The target was a bacterial protein containing a phage terminase large subunit N-terminal domain: MFSPYRYKTAFGGRGSAKSWTFARTLLIKAQQLPLRILCARELQNSIKDSVHRLLVDQIEEMGMNDGFDVLTTEIRSKTGALFLFEGLKHNVTRIRSMEGLNIVWVEEAEKVSSRSWEVLIPTMRMKGSEIWASFNPDDENDPTYQRLIVNPPPRSLVMNVGWRDNPWLPQELIDEKDYLYRVDPDAADHVWGGEFRSLSDAQVLSGKWRVEAFEPQKDWNGPYYGADWGFSVDPTAIIKSWIHGNTLYIEREAHRVGVEIDDLPAFFDEVPGIKTHVVRADNARPELISHMKRKGYNVVAADKWPGSVEDGITFLRSFEAIVINPQCTHIAQEAKLWRYKVDRLTDDVLPILKDGNEHGWDSVRYSLQPLIKKQPSWRPV

The starting design was a 63-residue minibinder: NIIQMLRQFFIFLYFLAIALIEIKLEKNGTDELTEEDFKEIIERVLKVFKELWEKVKKKLKKQ

The predicted pose of the binder on its target:
Amino acid sequence: MFSPYRYKTAFGGRGSAKSWTFARTLLIKAQQLPLRILCARELQNSIKDSVHRLLVDQIEEMGMNDGFDVLTTEIRSKTGALFLFEGLKHNVTRIRSMEGLNIVWVEEAEKVSSRSWEVLIPTMRMKGSEIWASFNPDDENDPTYQRLIVNPPPRSLVMNVGWRDNPWLPQELIDEKDYLYRVDPDAADHVWGGEFRSLSDAQVLSGKWRVEAFEPQKDWNGPYYGADWGFSVDPTAIIKSWIHGNTLYIEREAHRVGVEIDDLPAFFDEVPGIKTHVVRADNARPELISHMKRKGYNVVAADKWPGSVEDGITFLRSFEAIVINPQCTHIAQEAKLWRYKVDRLTDDVLPILKDGNEHGWDSVRYSLQPLIKKQPSWRPV
Amino acid sequence: NIIQMLRQFFIFLYFLAIALIEIKLEKNGTDELTEEDFKEIIERVLKVFKELWEKVKKKLKKQ
């Protein structure tokens, strides 16, 4: 069998018709070709956890009943096609031993582990064999998102689909969508909008920040400047902020991956007024601090102590509000995604920060260090 | 809105067209479509589009 695509990926929120599209397309192919098709998901405790019912429903809706023999654990076509249904997590040996697979359809692929992908991909060894994946993105670091969206393999067809695109969405699901958007818009953005999961309980600055235009005034405290150095794929982040009353104002940011040492002065200059003020920088790179001092900037090392991250978070949360200027798009996105880890099975929030969305906020913490250190020197825990 | 609804139609029709091409190439054992193969594929895609559009029209009338 020949195919121009090895991977066919459909991702997006609930109601996007991605499973419906894959089911109908696979049934049309199976009606014409003797395809051996594995319908898989990470965890399958019974056939009811699979796309078996969806396929049966589509066979009926498309008027294909005469062409298919629907069994309890498989679906067969008169052309000799076969649909099989398996979980990946607990069936490694069985999956490895499967022969002659033409297509695997991985449903709810956002839940599939790196280990399960490592077993499944080599199992798809027939000439022209294909991997189809449908999922709702959960976390940008999930194996599926990284493997199929960020670094798509050769010969990939990738589609992002949404509920607004689905003219067949039943009224019952529309009502459920509208209800969820009213009561929990962050959950709705994940479930229906296809956004990464953003649990407000896990968000470090939950309930504290908003994006709103402002102009700094003469009587505001500040400005405060902080810098967090990039390395490899991590960005260098510079933040200018102010305090007025019990509100923290984020006025300006500079945020870029791959800033070379010789380019740092020009990068600093993107933030107005930085050359005439103290910049408190991450102390992990003293050579960068020295370099910037030689270039005429007043850069000093920020102190670090056991619990300094937690002290800084407590200080940031002590503001009544944190107002982020609309042009500071990166730190605003970080405020949304800077979170504690969540147990994927229980949804419990763990007391462990998730990496990857803290760079601008680390810069802010460094900039405000004199104010943070004015807190009591005794730490309760 | 109508543009977003049309996008979903074209996404499915695109997958359908790809599937029909793949079926025909496999049955013919070649990398080429004849003009008659192309006409058959277009006719089938149009038939499916018409069927789906009728279902949307029914839903819009109920609202």

The site spanned the target's helical residues Trp20 to Gln32, its amino terminus, strand residues Leu157 and Met159, and a loop around Trp168. The binder lay against it mainly through the first of two helices. All structures and outcomes here are model predictions, and experiments might show otherwise.

Where E22D+K59L was made, predicted affinity slipped below that of the starting design, and no reliable pose emerged. Binder Glu22 had formed salt bridges with target Lys8 and Lys29, which the shorter aspartate may have struggled to reach. Binder Lys59 had donated a hydrogen bond to the backbone of target Leu169, something a leucine side chain cannot do.

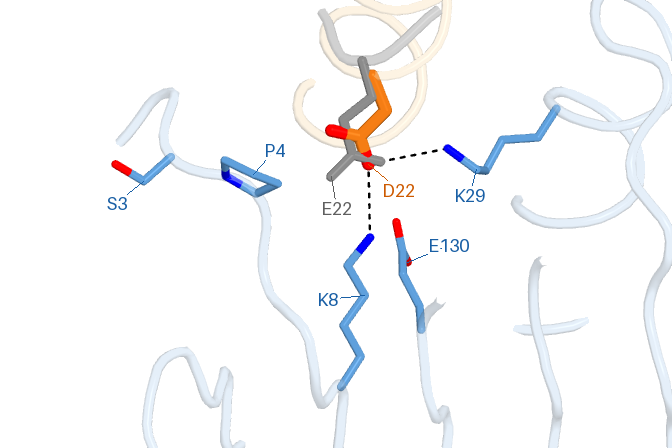
E22D near target Ser3, Lys8, Lys29 and Glu130, with the old side chain gray, the new one orange and target residues blue. Here and below, any dashes link polar atoms that lie close in one sampled model; the text counts only contacts that most of the models share.

With I3P+R7F+E26T introduced, predicted affinity rose, and this design became the current lead. In the first helix, Pro3 found target Pro170, where isoleucine had made no lasting contact. Position 7 traded arginine's salt bridge to target Asp165 and hydrogen bond to Asn160 for phenylalanine packing against Asn166. Thr26 retained the contact with target Leu33. The added packing may have outweighed the lost polar bonds, though no substitution could be credited alone.

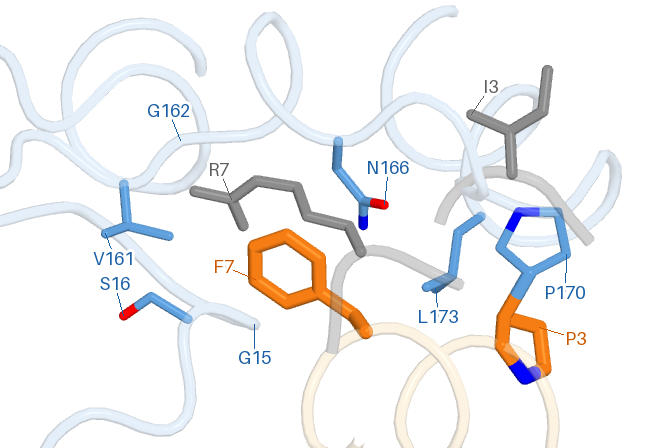
R7F and I3P near target Val161, Asn166 and Pro170, with the old binder laid onto the new pose.

The T26L+D31Y+K55L variant was predicted to associate far less readily than the current lead. Tyr31, in the binder's loop, reached target Pro4, but Leu26 only grazed target Leu33. In the second helix, replacing Lys55 removed both an unfavorable approach to target Arg24 and a salt bridge with Glu61. Binder Glu22 also lost its hydrogen bond to target Ser3, so the damage may have had several sources.

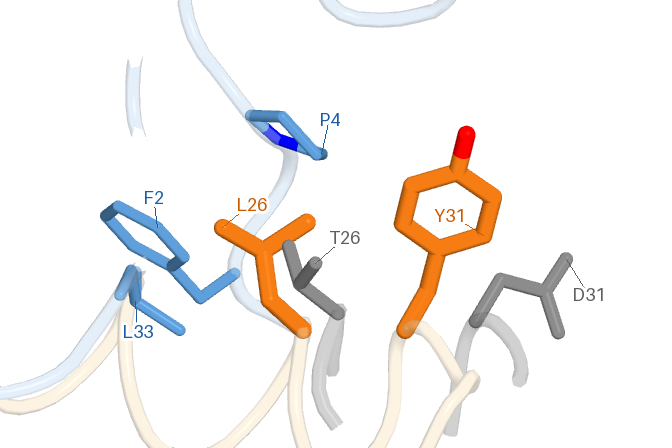
T26L and D31Y beside target Phe2, Pro4 and Leu33.

In the L6I+Y14F variant, the modelled interaction was strengthened, and both substitutions were carried forward. Binder Ile6 packed against target Trp168, where leucine had had no steady partner. Binder Phe14 touched target Leu157 as well as Met159, which tyrosine had already reached. A ring without a hydroxyl plausibly suited these nonpolar side chains better.

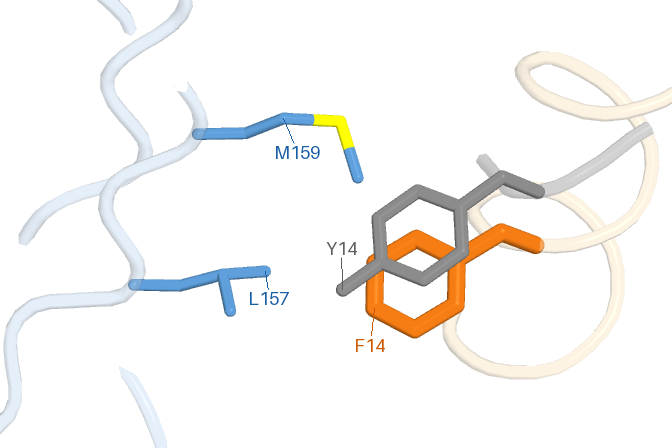
Y14F beside target Leu157 and Met159.

Carrying I6K+F7N, the binder was impaired in predicted binding relative to the current lead. Lys6 gave up the contact with target Trp168, and Asn7 lay against target Asp165 instead of Asn166. The pose shifted, parting binder Phe9, Phe12 and Phe14 from target Trp20, Ile28 and Met159, respectively. Despite new contacts along the target's loop, the polar pair appeared to loosen hydrophobic packing farther down the helix.

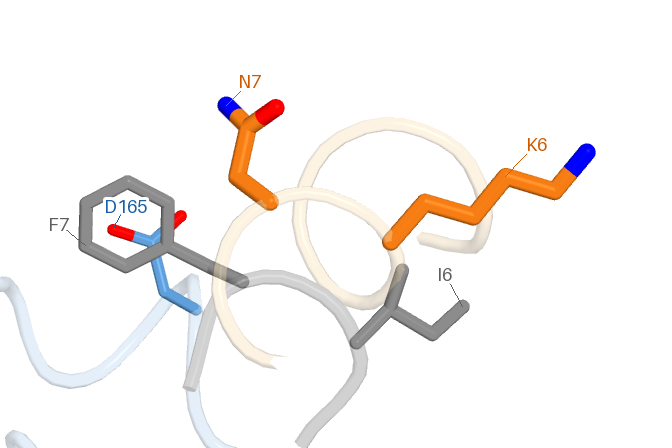
F7N and I6K near target Asp165, with the old binder laid onto the new pose.

It would seem that N1S+V48L left predicted affinity far lower. The binder's terminal Asn1 had only brushed target Pro170, and neither valine nor leucine at position 48, in the second helix, made steady contact. Binder Phe7 and Phe9 lost their packing on target Asn166 and Trp20, but the substituted residues' own contacts did not explain so large a decline.

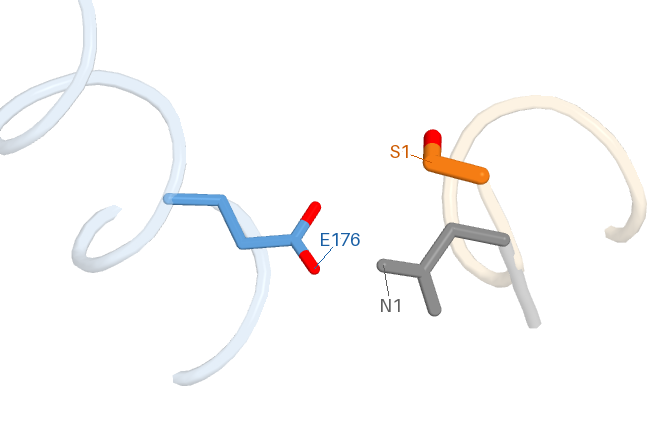
N1S near target Glu176, with the old binder laid onto the new pose.

Where F10Y+L20Y+V48L was made, computed affinity dropped sharply. Binder position 10 stayed clear of the target, while Tyr20 newly packed on target Ile28 and Leu48 skimmed it. The pose moved, and binder Gln8 and Phe9 left target Ala17 and Trp20. Added bulk may have displaced the helix. V48L had now appeared in two large declines, although never by itself.

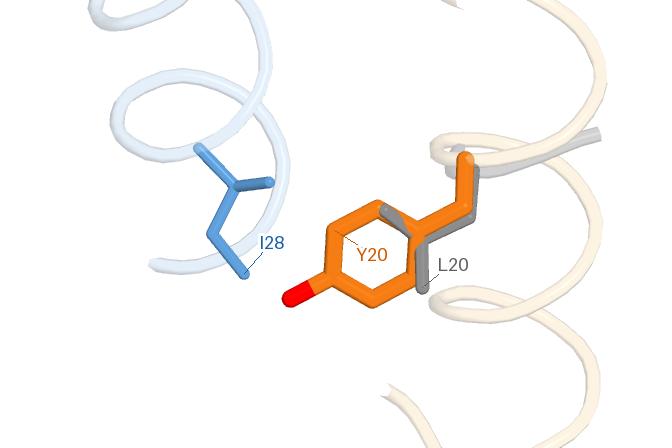
L20Y beside target Ile28.

With E22I+D31W introduced, predicted affinity fell steeply, and the model could not place the binder with confidence. Isoleucine could supply neither binder Glu22's salt bridges to target Lys8 and Lys29 nor its hydrogen bond to Ser3. That loss offered a likely explanation, though a bulky tryptophan had also replaced binder Asp31 at the edge of target Phe2.

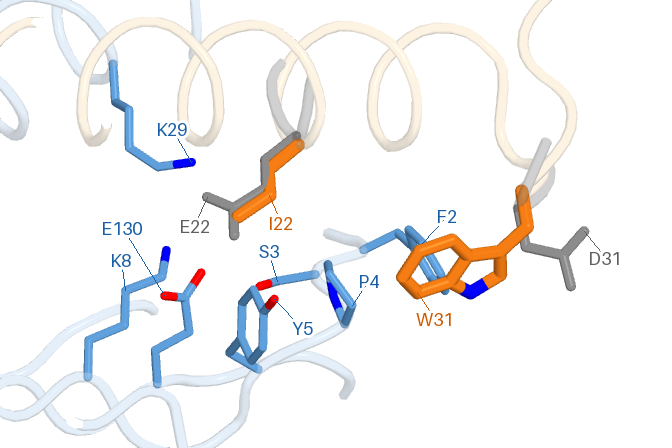
E22I and D31W near target Phe2, Ser3, Lys8 and Lys29, with the variant laid onto the earlier design's pose.

The P3W+E22N variant was expected to associate much less readily than the current lead, and its pose was uncertain. Asparagine kept position 22 polar but was shorter and uncharged, so it could not form salt bridges with the target's lysines. Tryptophan may also have fitted poorly where the compact binder Pro3 had come to rest against target Trp168.

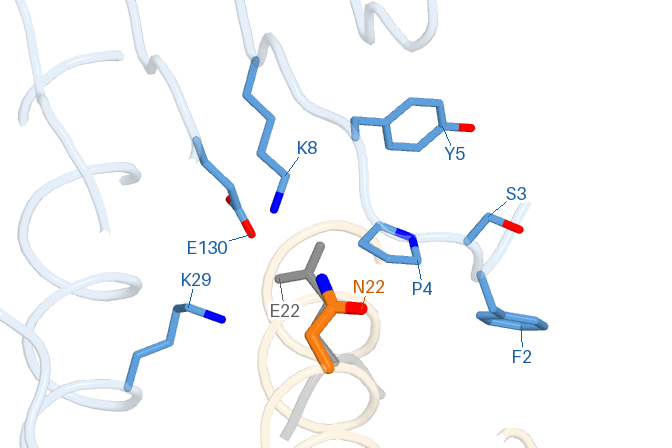
E22N among target Ser3, Lys8, Lys29 and Glu130.

In the N1F+Q8D+L16F variant, the predicted interaction was weakened. Binder Phe1 found no steady partner, and Phe16 packed on target Ile28 as leucine had. Binder Gln8 had lain against target Ala17 and Trp20, whereas Asp8 made only glancing contact with Asn166. The pose shifted and binder Phe9 also left Trp20, suggesting that a short, charged side chain was ill suited to this largely nonpolar patch.

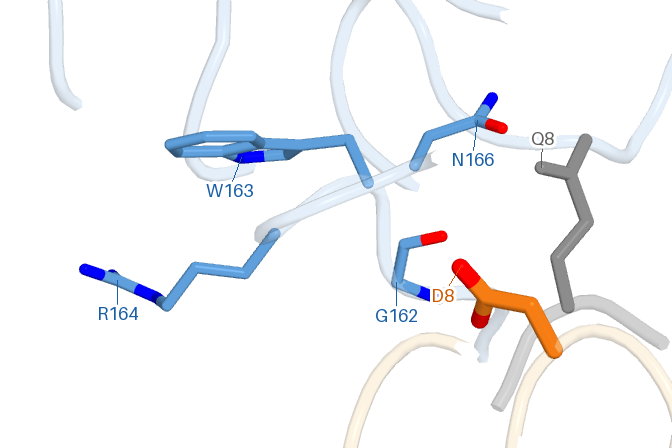
Q8D near target Trp163, Arg164 and Asn166, with the old binder laid onto the new pose.

Carrying I6W+K27S, the binder was severely impaired in modelled binding and had no dependable pose. Binder Lys27 had hydrogen-bonded to target Gln32 and packed against both it and Leu33, a reach that serine probably could not match. Near the helix's other end, tryptophan may have been too large for the place Ile6 had occupied against target Trp168.

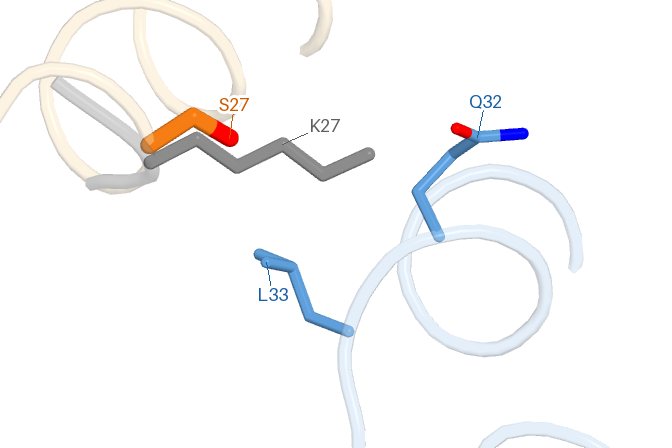
K27S beside target Gln32 and Leu33.

It would seem that I18V+E22K+K27Q left expected affinity much lower, with the binding mode unresolved. Binder Lys22 would bring a positive charge toward target Lys8 and Lys29, and nearby Glu130 apparently offered too little compensation. The same design shortened binder Ile18, which had packed on target Tyr5, and replaced Lys27, the partner of target Gln32, so the charge reversal was not isolated.

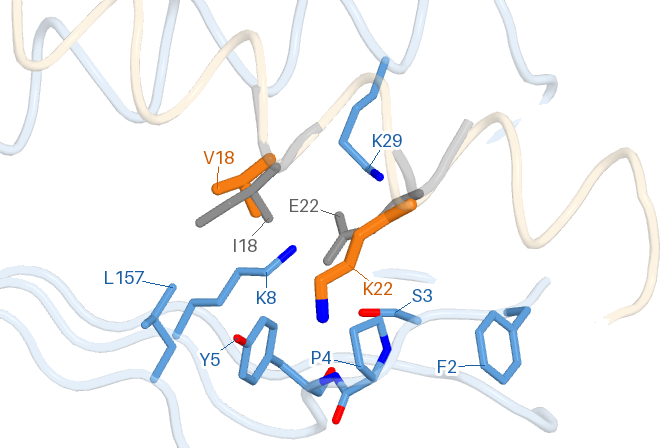
E22K and I18V near target Tyr5, Lys8, Lys29 and Leu157, with the variant laid onto the earlier design's pose.

Where L25Q+L46K was made, predicted affinity climbed, and this design became the current lead. Binder Gln25 packed on target Phe2 as leucine had, and position 46 in the second helix remained out of contact. Binder Thr26 lost a contact with target Met1. These changes did not account for the gain, although polar residues may have suited partly exposed positions better than leucines.

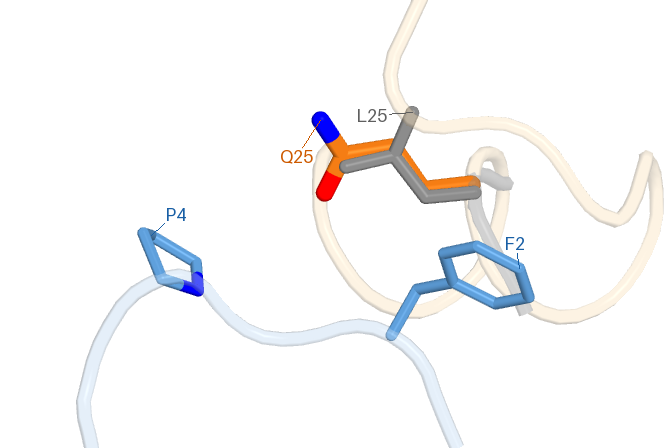
L25Q beside target Phe2 and Pro4.

With Q4L+F15Q introduced, computed affinity fell heavily, and no credible pose remained. Binder Gln4 had made only marginal contact with target Arg14, but Phe15 had nestled among target Thr21, Phe22, Leu157 and Met159. Replacing that ring with a smaller, polar amide at the center of the interface was the more probable cause.

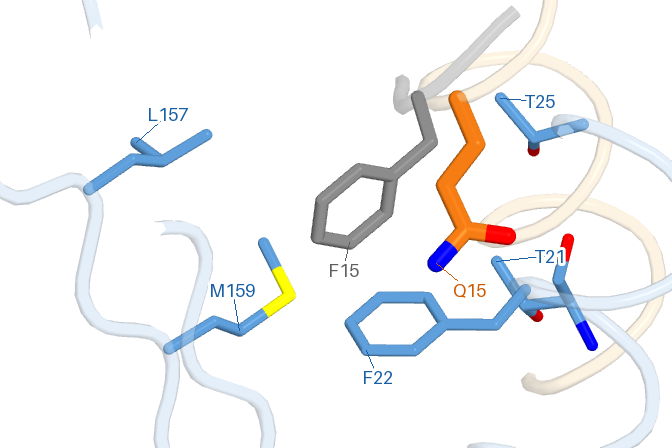
F15Q among target Thr21, Phe22, Thr25, Leu157 and Met159, with the variant laid onto the earlier design's pose.

The F7L+K55Q variant was predicted to associate about as readily as the current lead, and it was not carried forward. Binder Phe7 had by then settled against target Val161 and Asp165, whereas Leu7 only brushed Val161 and Trp163 in a shifted pose. Gln55 removed the positive charge near target Arg24 and made no steady contact. Lost packing and relieved repulsion may have cancelled, or neither may have mattered much.

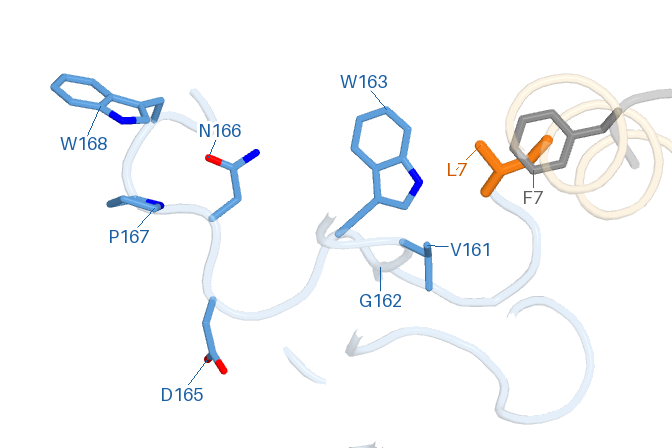
F7L beside target Val161, Trp163 and Asp165.

The best design overall carried I3P+L6I+R7F+Y14F+L25Q+E26T+L46K. It was predicted to bind far better than the starting design, with a confidently modelled interface: NIPQMIFQFFIFLFFLAIALIEIKQTKNGTDELTEEDFKEIIERVKKVFKELWEKVKKKLKKQ

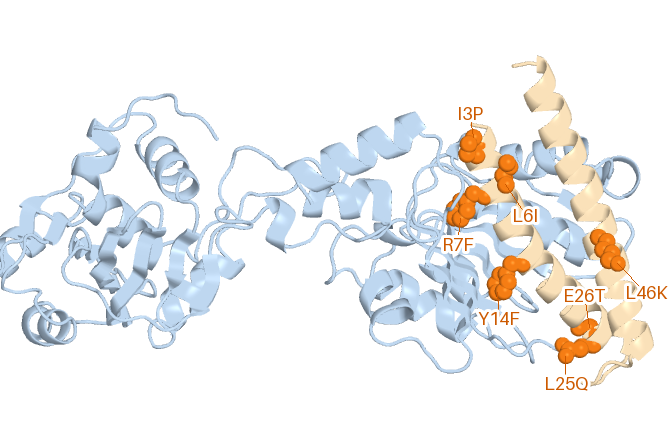
The final complex, with the target pale blue, the binder pale orange and side chains that differ from the start as orange spheres.

For this target, the predictions favored a helix with a hydrophobic center and polar anchors toward one end. Binder Phe15 and Phe14 covered the patch around target Leu157 and Met159, while Gln8, Phe9 and Phe12 lay against target Trp20. Binder Leu16 and Ile23 extended the packing to target Ile28. Near the target's loop, the favored binders had compact nonpolar residues at positions 3 and 6 and a hydrophobic one at 7.

Toward the other end, the predictions favored glutamate at binder position 22, with the length and charge to engage target Lys8 and Lys29, together with Thr26 against target Leu33 and Lys27 against target Gln32. Every design that replaced Glu22 or Lys27 lost a reliable pose. The results also argued against a polar residue at binder position 15, aspartate at 8, tryptophan at 3 or 6, and leucine at 48, though each was tested only alongside other substitutions.